User: How does a binder hold a site that mixes greasy side chains, a strand edge with backbone hydrogen bonds to satisfy, and scattered charges? The target is an alpha/beta hydrolase fold-3 domain-containing protein from Gossypium, and the binder has 91 residues.

Target: MNLVGIILTHPYFWGREPVGDEVKNPAVRAEIERIWRLASPTTSGSDDPLINPMDDQSFGRFLACKRVLICVAENDILKYRGWYYSEKLKNSGWDGEVEVMEAEGEEHVFHLSKPCCSNAVAKLKKVAEFMNQGKA

Starting binder: GLSPLYYLLFTVVVIVDDPDVDEDEVFRYAKRILPLARYVFSMEFDNGRWQFVGGYDEDFVKKEAELLIKALEKMGYKIKRSKLFNLINFQ

Predicted complex (target, then binder):
């Protein structure tokens, strides 16, 4: 399989130890863990490799591609995990390129409720350009 | 008023530059990245393929895919729909 790349849009990753400004939002952090346990009742919790692959020693070796685009929103608590994914990937020995696109002033999955706003249009353009990069 | 499942609305697009690749292999790869993926929406693009994988809600994944299809068609690209799969059932 020849993977060109992946695009992660507002990805649901987590972890027990807070990153970034997650520490300032304990009620939201509790909600994220509660939702995770609802979605995966047999989980070991917030450090389960299913939701926290970034803290796995083999992280980066799962990716068989050279290009990753991560889209996040400024007012989405999950953005800190999107940035963390990028940082861990860059430091993993993975030999590809990763980029984060943060939509200023937006919330989780804003592009679905406001598909015509400038940030949503810019996101679609960026994703389309990423998908077409390197095509003849 | 956001649904408590609001944060499970996410997608992964997996881009493959090999038209002979097994769709199930691509789905298994996407599953390793985002194990909570429940729905997938497959497309062909040029001599490759991509899949939208993710979401707790099929309509969410479909809506994201349709928005991107419209954008690509406006840019002059031709899109061929491939297949829709349900990868995971919640218990």
């Amino acid at each position: 399989m020849n993977l060109v790349g992946i695009i992660l849009t507002h990805p649901y990753f987590w972890g027990r130890e807070p990153v970034g400004d997650e520490v300032k939002n304990p009620a939201v952090r509790a909600e994220i863990e509660r939702i995770w346990r609802l979605a995966s009742p047999t989980t070991s919790g917030s450090d389960d490799p299913l939701i926290n692959p970034m803290d796995d020693q083999s992280f980066g070796r799962f990716l068989a591609c050279k290009r990753v685009l991560i889209c996040v929103a400024e007012n989405d608590i999950l953005k800190y995990r999107g940035w963390y994914y990028s940082e861990k990937l860059k430091n993993s020995g993975w030999d590809g390129e990763v980029e984060v696109m943060e939509a200023e002033g937006e919330e989780h999955v804003f592009h679905l409720s406001k598909p015509c706003c400038s940030n949503a249009v810019a996101k679609l353009k960026k994703v389309a350009e990423f998908m077409n990069q390197g095509k003849a | 008023g956001l649904s408590p499942l609001y944060y499970l609305l996410f997608t992964v697009v997996v881009i493959v530059d090999d038209p002979d690749v097994d769709e199930d292999e691509v789905f298994r790869y996407a599953k390793r990245i985002l194990p909570l993926a429940r729905y997938v929406f497959s497309m062909e693009f040029d001599n490759g393929r991509w899949q939208f994988v993710g979401g707790y809600d099929e309509d969410f994944v479909k809506k994201e895919a349709e928005l991107l299809i419209k954008a690509l068609e406006k840019m002059g690209y031709k899109i061929k729909r491939s297949k829709l799969f349900n990868l995971i059932n919640f218990q």

Advisor: It has to match both shape and polarity. The starting binder pairs its first strand with the target's, with loops and helices covering the surface alongside. All structures and binding effects here are computed predictions, not experimental findings. Each step mutates the baseline, the best binder so far.

User: Binder loop residue Y6 touches target H108 and hydrogen-bonds with it. What's the likely effect of Y6L?

Advisor: Likely a large loss in binding. Leucine keeps its backbone hydrogen bond to H108 but loses the ring contact and the bond to H108's backbone, which may matter in this design. Y6 stays.

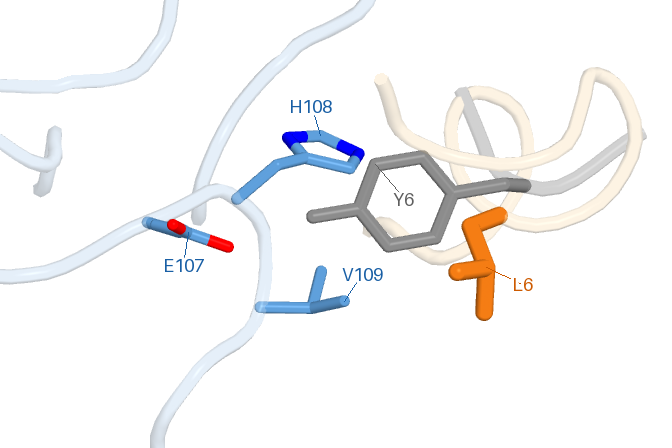
Y6L near target E107, H108 and V109, with the old side chain gray, the new one orange and target residues blue. In every panel, a dashed line is a polar contact in that particular model; the text follows the consensus of the predictions, so the two can differ.

User: V14, in the first strand, touches target I6. What's V14I likely to do to binding?

Advisor: Likely diminish it greatly. Isoleucine keeps that contact and reaches target L3, so the contacts don't explain the loss. V14 stays.

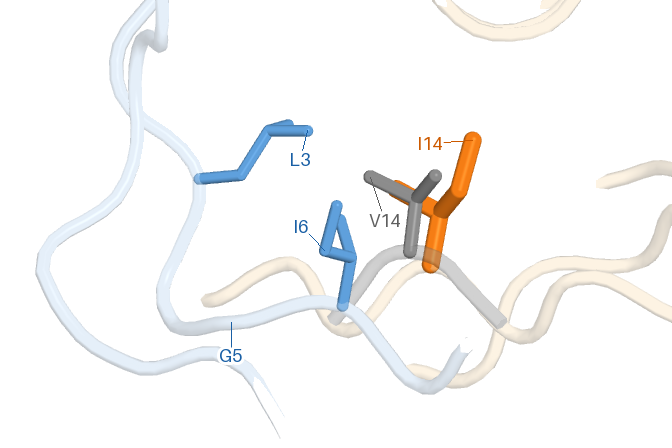
V14I beside target L3, G5 and I6.

User: I33, in the first helix, meets target I6, L8 and L63, while loop residue N47 has no lasting contact. Is binding preserved in I33F/N47D?

Advisor: Preserved and improved, by prediction, so this becomes the baseline. F33 trades target L8 for Y85, D47 forms a salt bridge with target K135, and binder R49 now engages target M131 and K135. The charge pairing plausibly helps, but this step cannot separate the mutations.

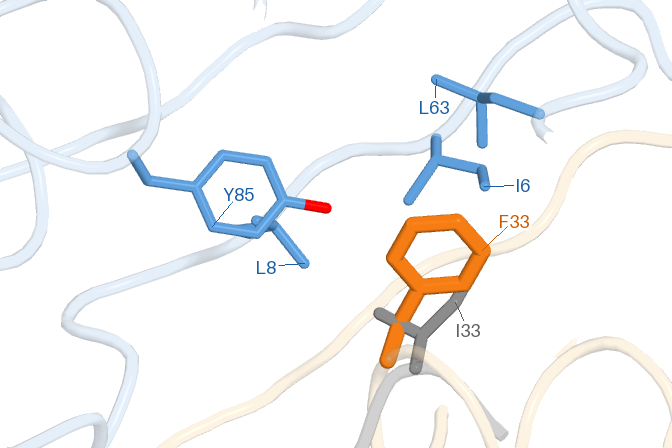
I33F among target I6, L8, L63 and Y85.

User: Q51, in the third strand, rests against target M131. Is Q51Y enhancing, neutral or detrimental?

Advisor: Enhancing, in the model, and it carries forward. Tyrosine keeps that contact and hydrogen-bonds to M131's backbone and target K135. Its broad ring probably suits the nonpolar methionine better than an amide does.

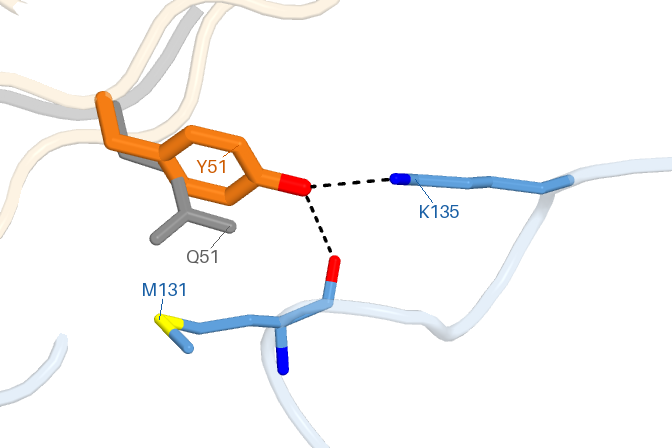
Q51Y with target M131 and K135.

User: Loop residue Y7 touches target Y12, I32, I35, I77, L78 and H108. Can you tell me whether Y7L improves or worsens binding?

Advisor: Neither; the prediction looks neutral. Leucine retains I35, L78 and H108 and adds a backbone hydrogen bond to H108, so a smaller hydrophobe apparently suffices. The baseline keeps Y7.

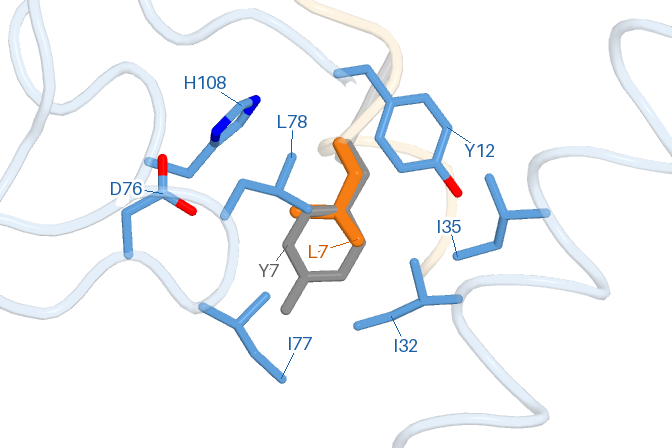
Y7L among target Y12, I32, I35, I77, L78 and H108.

User: Consider F10Q/I15S. Loop residue F10 touches target Y12. Strand residue I15 pairs with the backbone of target V4 and G5 and also contacts F130 and M131. Does this raise, lower or preserve binding?

Advisor: It lowers predicted binding sharply and is dropped. Q10 only grazes target T9, and S15 only grazes target N2. Losing nonpolar contact and strand pairing probably hurts, though neither mutation can be blamed alone.

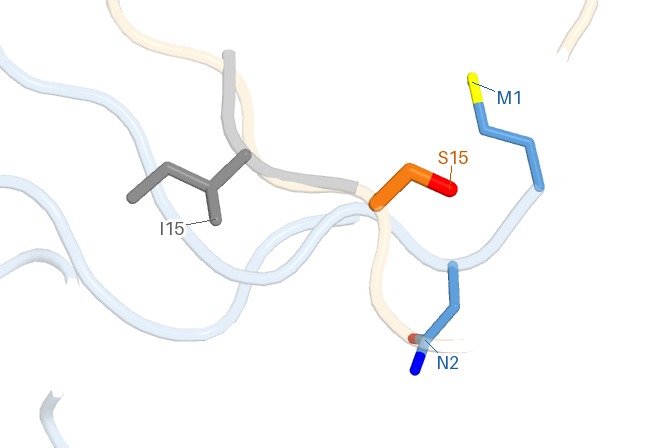
I15S near target M1 and N2, with the old binder laid onto the new pose.

User: Back to Y6, with its ring contact and hydrogen bonds to target H108. What's the likely effect of Y6R?

Advisor: Likely no real change. Arginine retains only its backbone hydrogen bond to H108, suggesting that this baseline can spare the ring. Y6 remains.

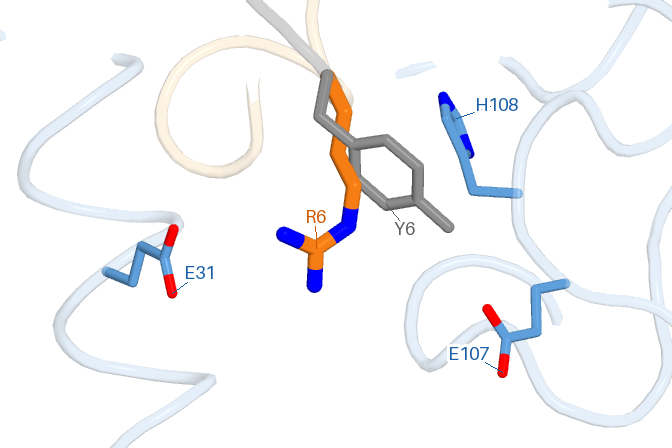
Y6R near target E31, E107 and H108.

User: Loop residue L34 contacts target L8, P11 and F13, and Y51 touches target M131 and hydrogen-bonds to it and K135. What's L34S/Y51F likely to do to binding?

Advisor: Likely nothing, and the baseline stands. S34 loses steady contact, while F51 stays against M131 without the hydrogen bonds. Unless the mutations offset each other, both the leucine and the tyrosine hydroxyl seem dispensable.

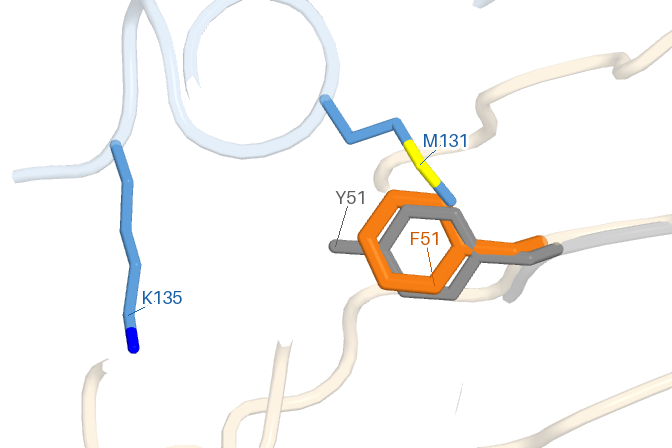
Y51F with target M131 and K135.

User: Loop residue L36 lies against target Y12 and W36, and Y51 still engages target M131 and K135. Is binding preserved in L36I/Y51Q?

Advisor: No, it's predicted to fall, so the pair is dropped. I36 keeps the same partners, while Q51 touches M131 without hydrogen-bonding. Losing the ring fits the earlier results at 51, though isoleucine's different branching could contribute.

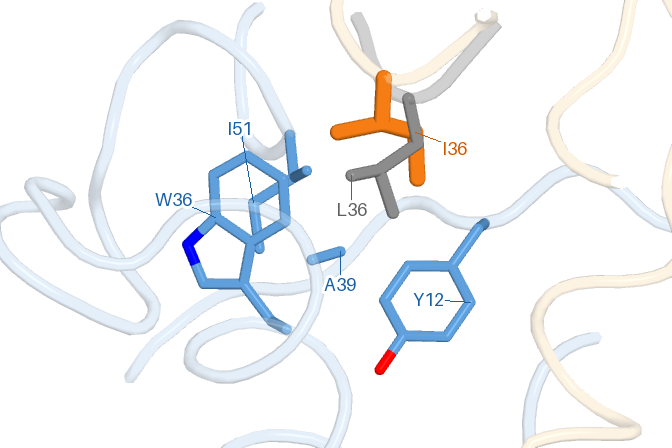
L36I beside target Y12, W36, A39 and I51.

User: On the present baseline, Y6 still touches and hydrogen-bonds with target H108. How would you classify Y6L here: enhancing, neutral or detrimental?

Advisor: Neutral, as modelled, and Y6 stays. Leucine again keeps only the backbone hydrogen bond, yet the earlier penalty is gone. Perhaps the mutations adopted since then make the binder less dependent on this loop.

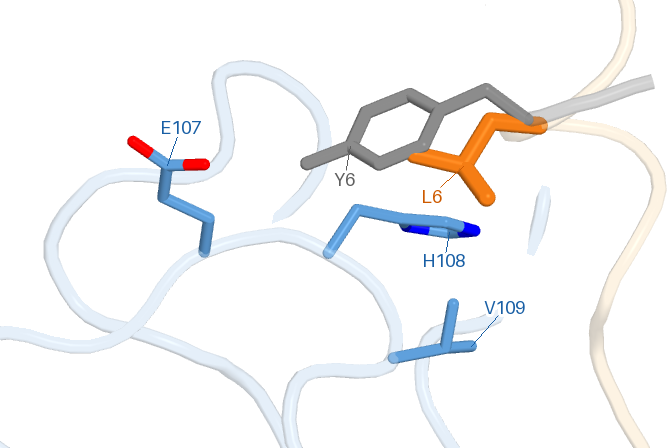
Y6L near target E107, H108 and V109.

User: Strand residue V13 touches target I7 and pairs with its backbone, while E25, in the first helix, just brushes target M1. Does V13L/E25R improve or worsen binding?

Advisor: It worsens predicted binding greatly and is dropped. L13 keeps I7 and reaches target M131, and R25 settles against M1. However, binder Y51 loses its hydrogen bond to M131, and binder Y77 loses contact with target N132. Leucine may crowd this area, but the charge reversal could also be responsible.

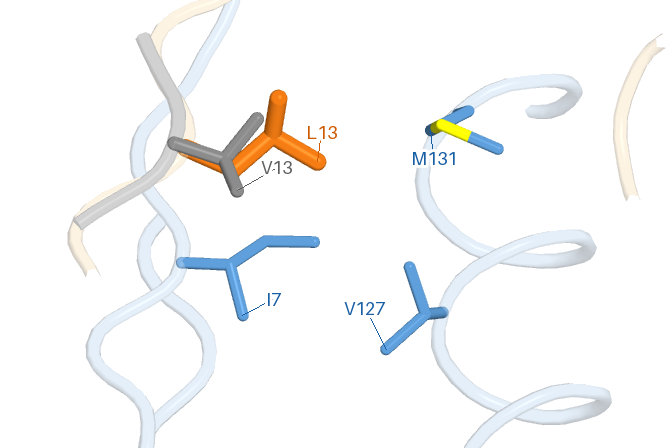
V13L with target I7, V127 and M131.

User: Consider P35E/R49K. Loop residue P35 touches target L50. R49, in the third strand, contacts target V4 and the like-charged K135, and hydrogen-bonds to the backbone of target M131 and Q133. Does binding rise, fall or hold?

Advisor: It falls steeply in the prediction, so neither is kept. E35 still meets L50, but K49 has no lasting contact. Lysine probably cannot reproduce the spread of hydrogen bonds from arginine's guanidinium group, though replacing proline may also cost something.

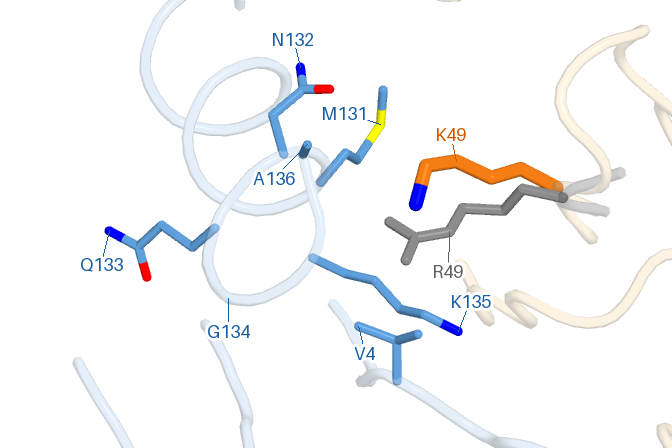
R49K near target V4 and the stretch from M131 to A136.

User: E64, in the second helix, touches and hydrogen-bonds to target H111 and forms a salt bridge with target K123. What's the likely effect of E64Q?

Advisor: Likely no real change. Glutamine gives up the salt bridge but keeps the hydrogen bond, so the charge appears optional. E64 remains.

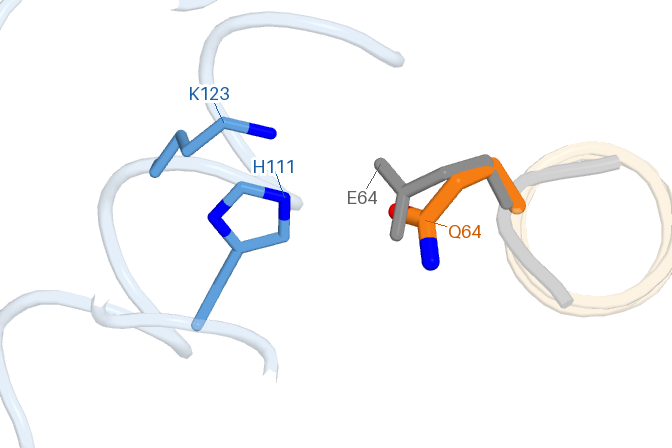
E64Q with target H111 and K123.

User: I15 pairs with target V4 and G5 and nestles against F130 and M131. What's I15E likely to do to binding?

Advisor: Likely diminish it greatly. The binder shifts: E15 pairs with target N2 instead and touches V4, while binder Y6 loses its contact with target H108. A carboxylate is probably too costly to bury in that nonpolar patch. I15 stays.

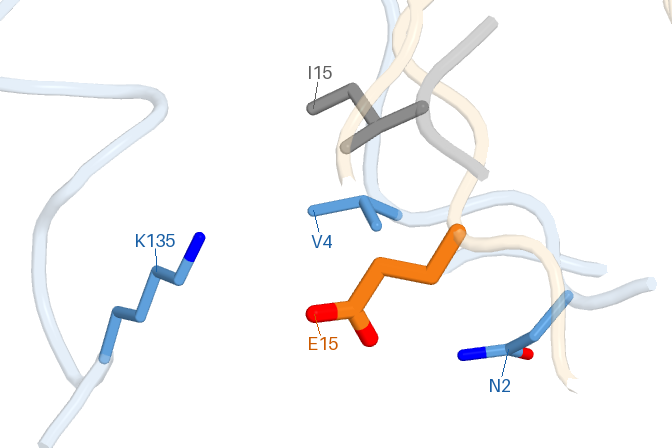
I15E near target N2, V4 and K135, with the old binder laid onto the new pose.

User: E64 still engages target H111 and K123. Is binding preserved in E64L?

Advisor: No, the model has it reduced, and E64 stays. Leucine makes no steady contact. Since glutamine is tolerated, the missing hydrogen bond to H111 is a likelier cause than the missing charge.

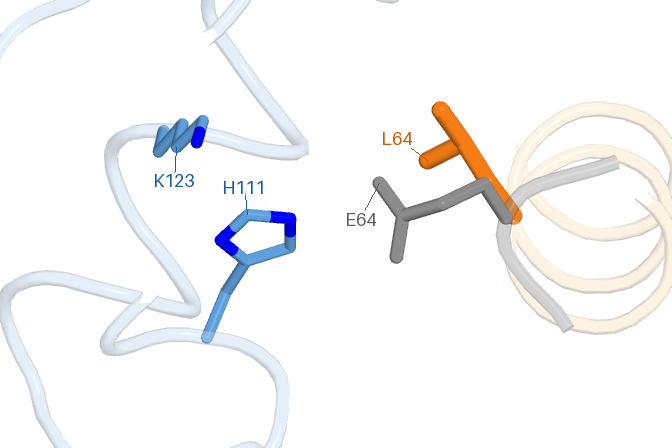
E64L with target H111 and K123.

User: F33 now touches target I6 and L63. Is reverting it, F33I, enhancing, neutral or detrimental?

Advisor: Enhancing, by prediction, and it becomes the baseline. Isoleucine only skims target I6, L8, F13, L63 and Y85, but binder V14 gains contact with I6 and binder Y29 with L63. The smaller side chain may let its neighbors settle. This also suggests that N47D drove the earlier paired gain, although the background has since changed.

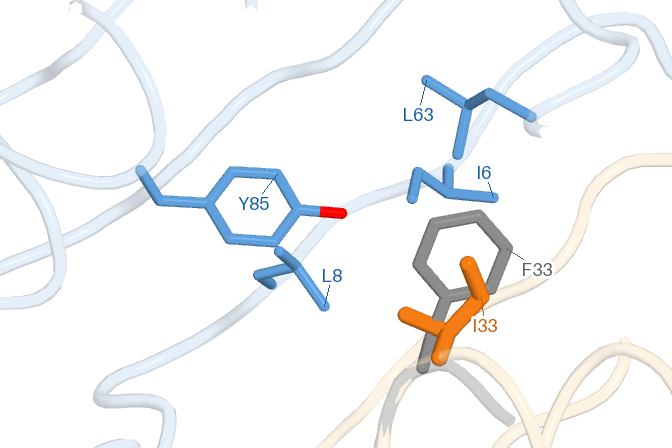
F33I among target I6, L8, L63 and Y85.

User: In the loops, L9's backbone hydrogen-bonds to target H108, while D17 touches target N2 and V4 and makes backbone hydrogen bonds to N2. Can you tell me whether L9F/D17Y improves or worsens binding?

Advisor: It worsens predicted binding and is dropped. Both keep their backbone bonds, and F9 adds target V109 and L112, but Y17 loses the close fit with N2 and V4. Nearby, binder R49 and Y77 lose hydrogen bonds to target Q133 and K135, respectively. That disruption may outweigh the added contact, though neither mutation is isolated.

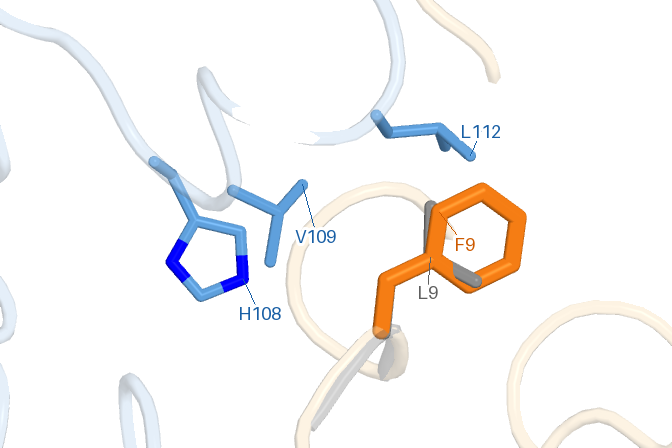
L9F beside target H108, V109 and L112.

User: Consider Y77D. Loop residue Y77 touches and hydrogen-bonds to target N132 and K135. Does it raise, lower or preserve binding?

Advisor: It lowers modelled binding sharply, so Y77 stays. Aspartate makes no lasting contact, probably because it is too short to reach where tyrosine does, despite a charge that complements K135.

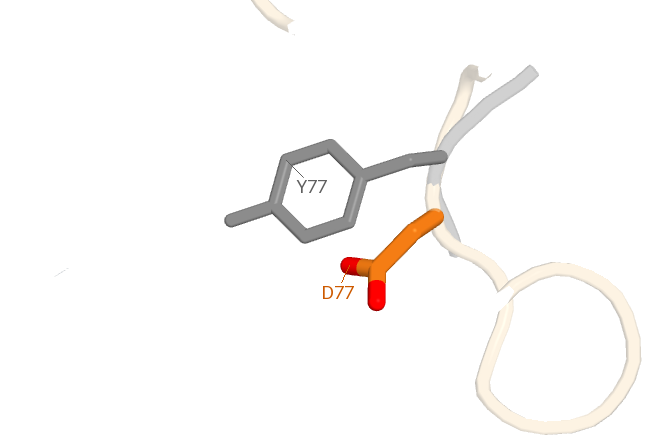
Y77D, with the old binder laid onto the new pose and no target residue close enough to draw.

User: Which design comes out best, and what does this target want?

Advisor: The best carries N47D/Q51Y, with position 33 back to isoleucine. It is predicted to bind far better than the start, with a confidently modelled interface.

Final binder: GLSPLYYLLFTVVVIVDDPDVDEDEVFRYAKRILPLARYVFSMEFDDGRWYFVGGYDEDFVKKEAELLIKALEKMGYKIKRSKLFNLINFQ

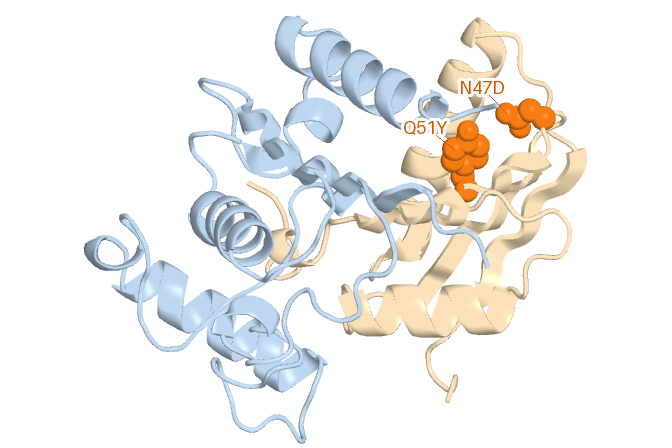
The final complex, with the target pale blue, the binder pale orange and side chains that differ from the start as orange spheres.

The predictions favor a paired strand running from binder T11 to I15, with valine at 13 and 14 and a hydrophobic I15 against target F130 and M131. Around target M131 to K135, they favor an aromatic ring at binder position 51, tyrosine at 77 and, on evidence from paired mutations, aspartate at 47 and arginine at 49. Binder position 64 suits a polar side chain that can hydrogen-bond to target H111, and isoleucine is preferred over phenylalanine at 33. Position 7 tolerates a smaller hydrophobe, while tolerance at 6 depends on the rest of the binder.

The predictions argue against a polar or charged residue at binder position 15, leucine at 64, aspartate at 77 and extra bulk in the paired strand, even when that bulk adds contacts.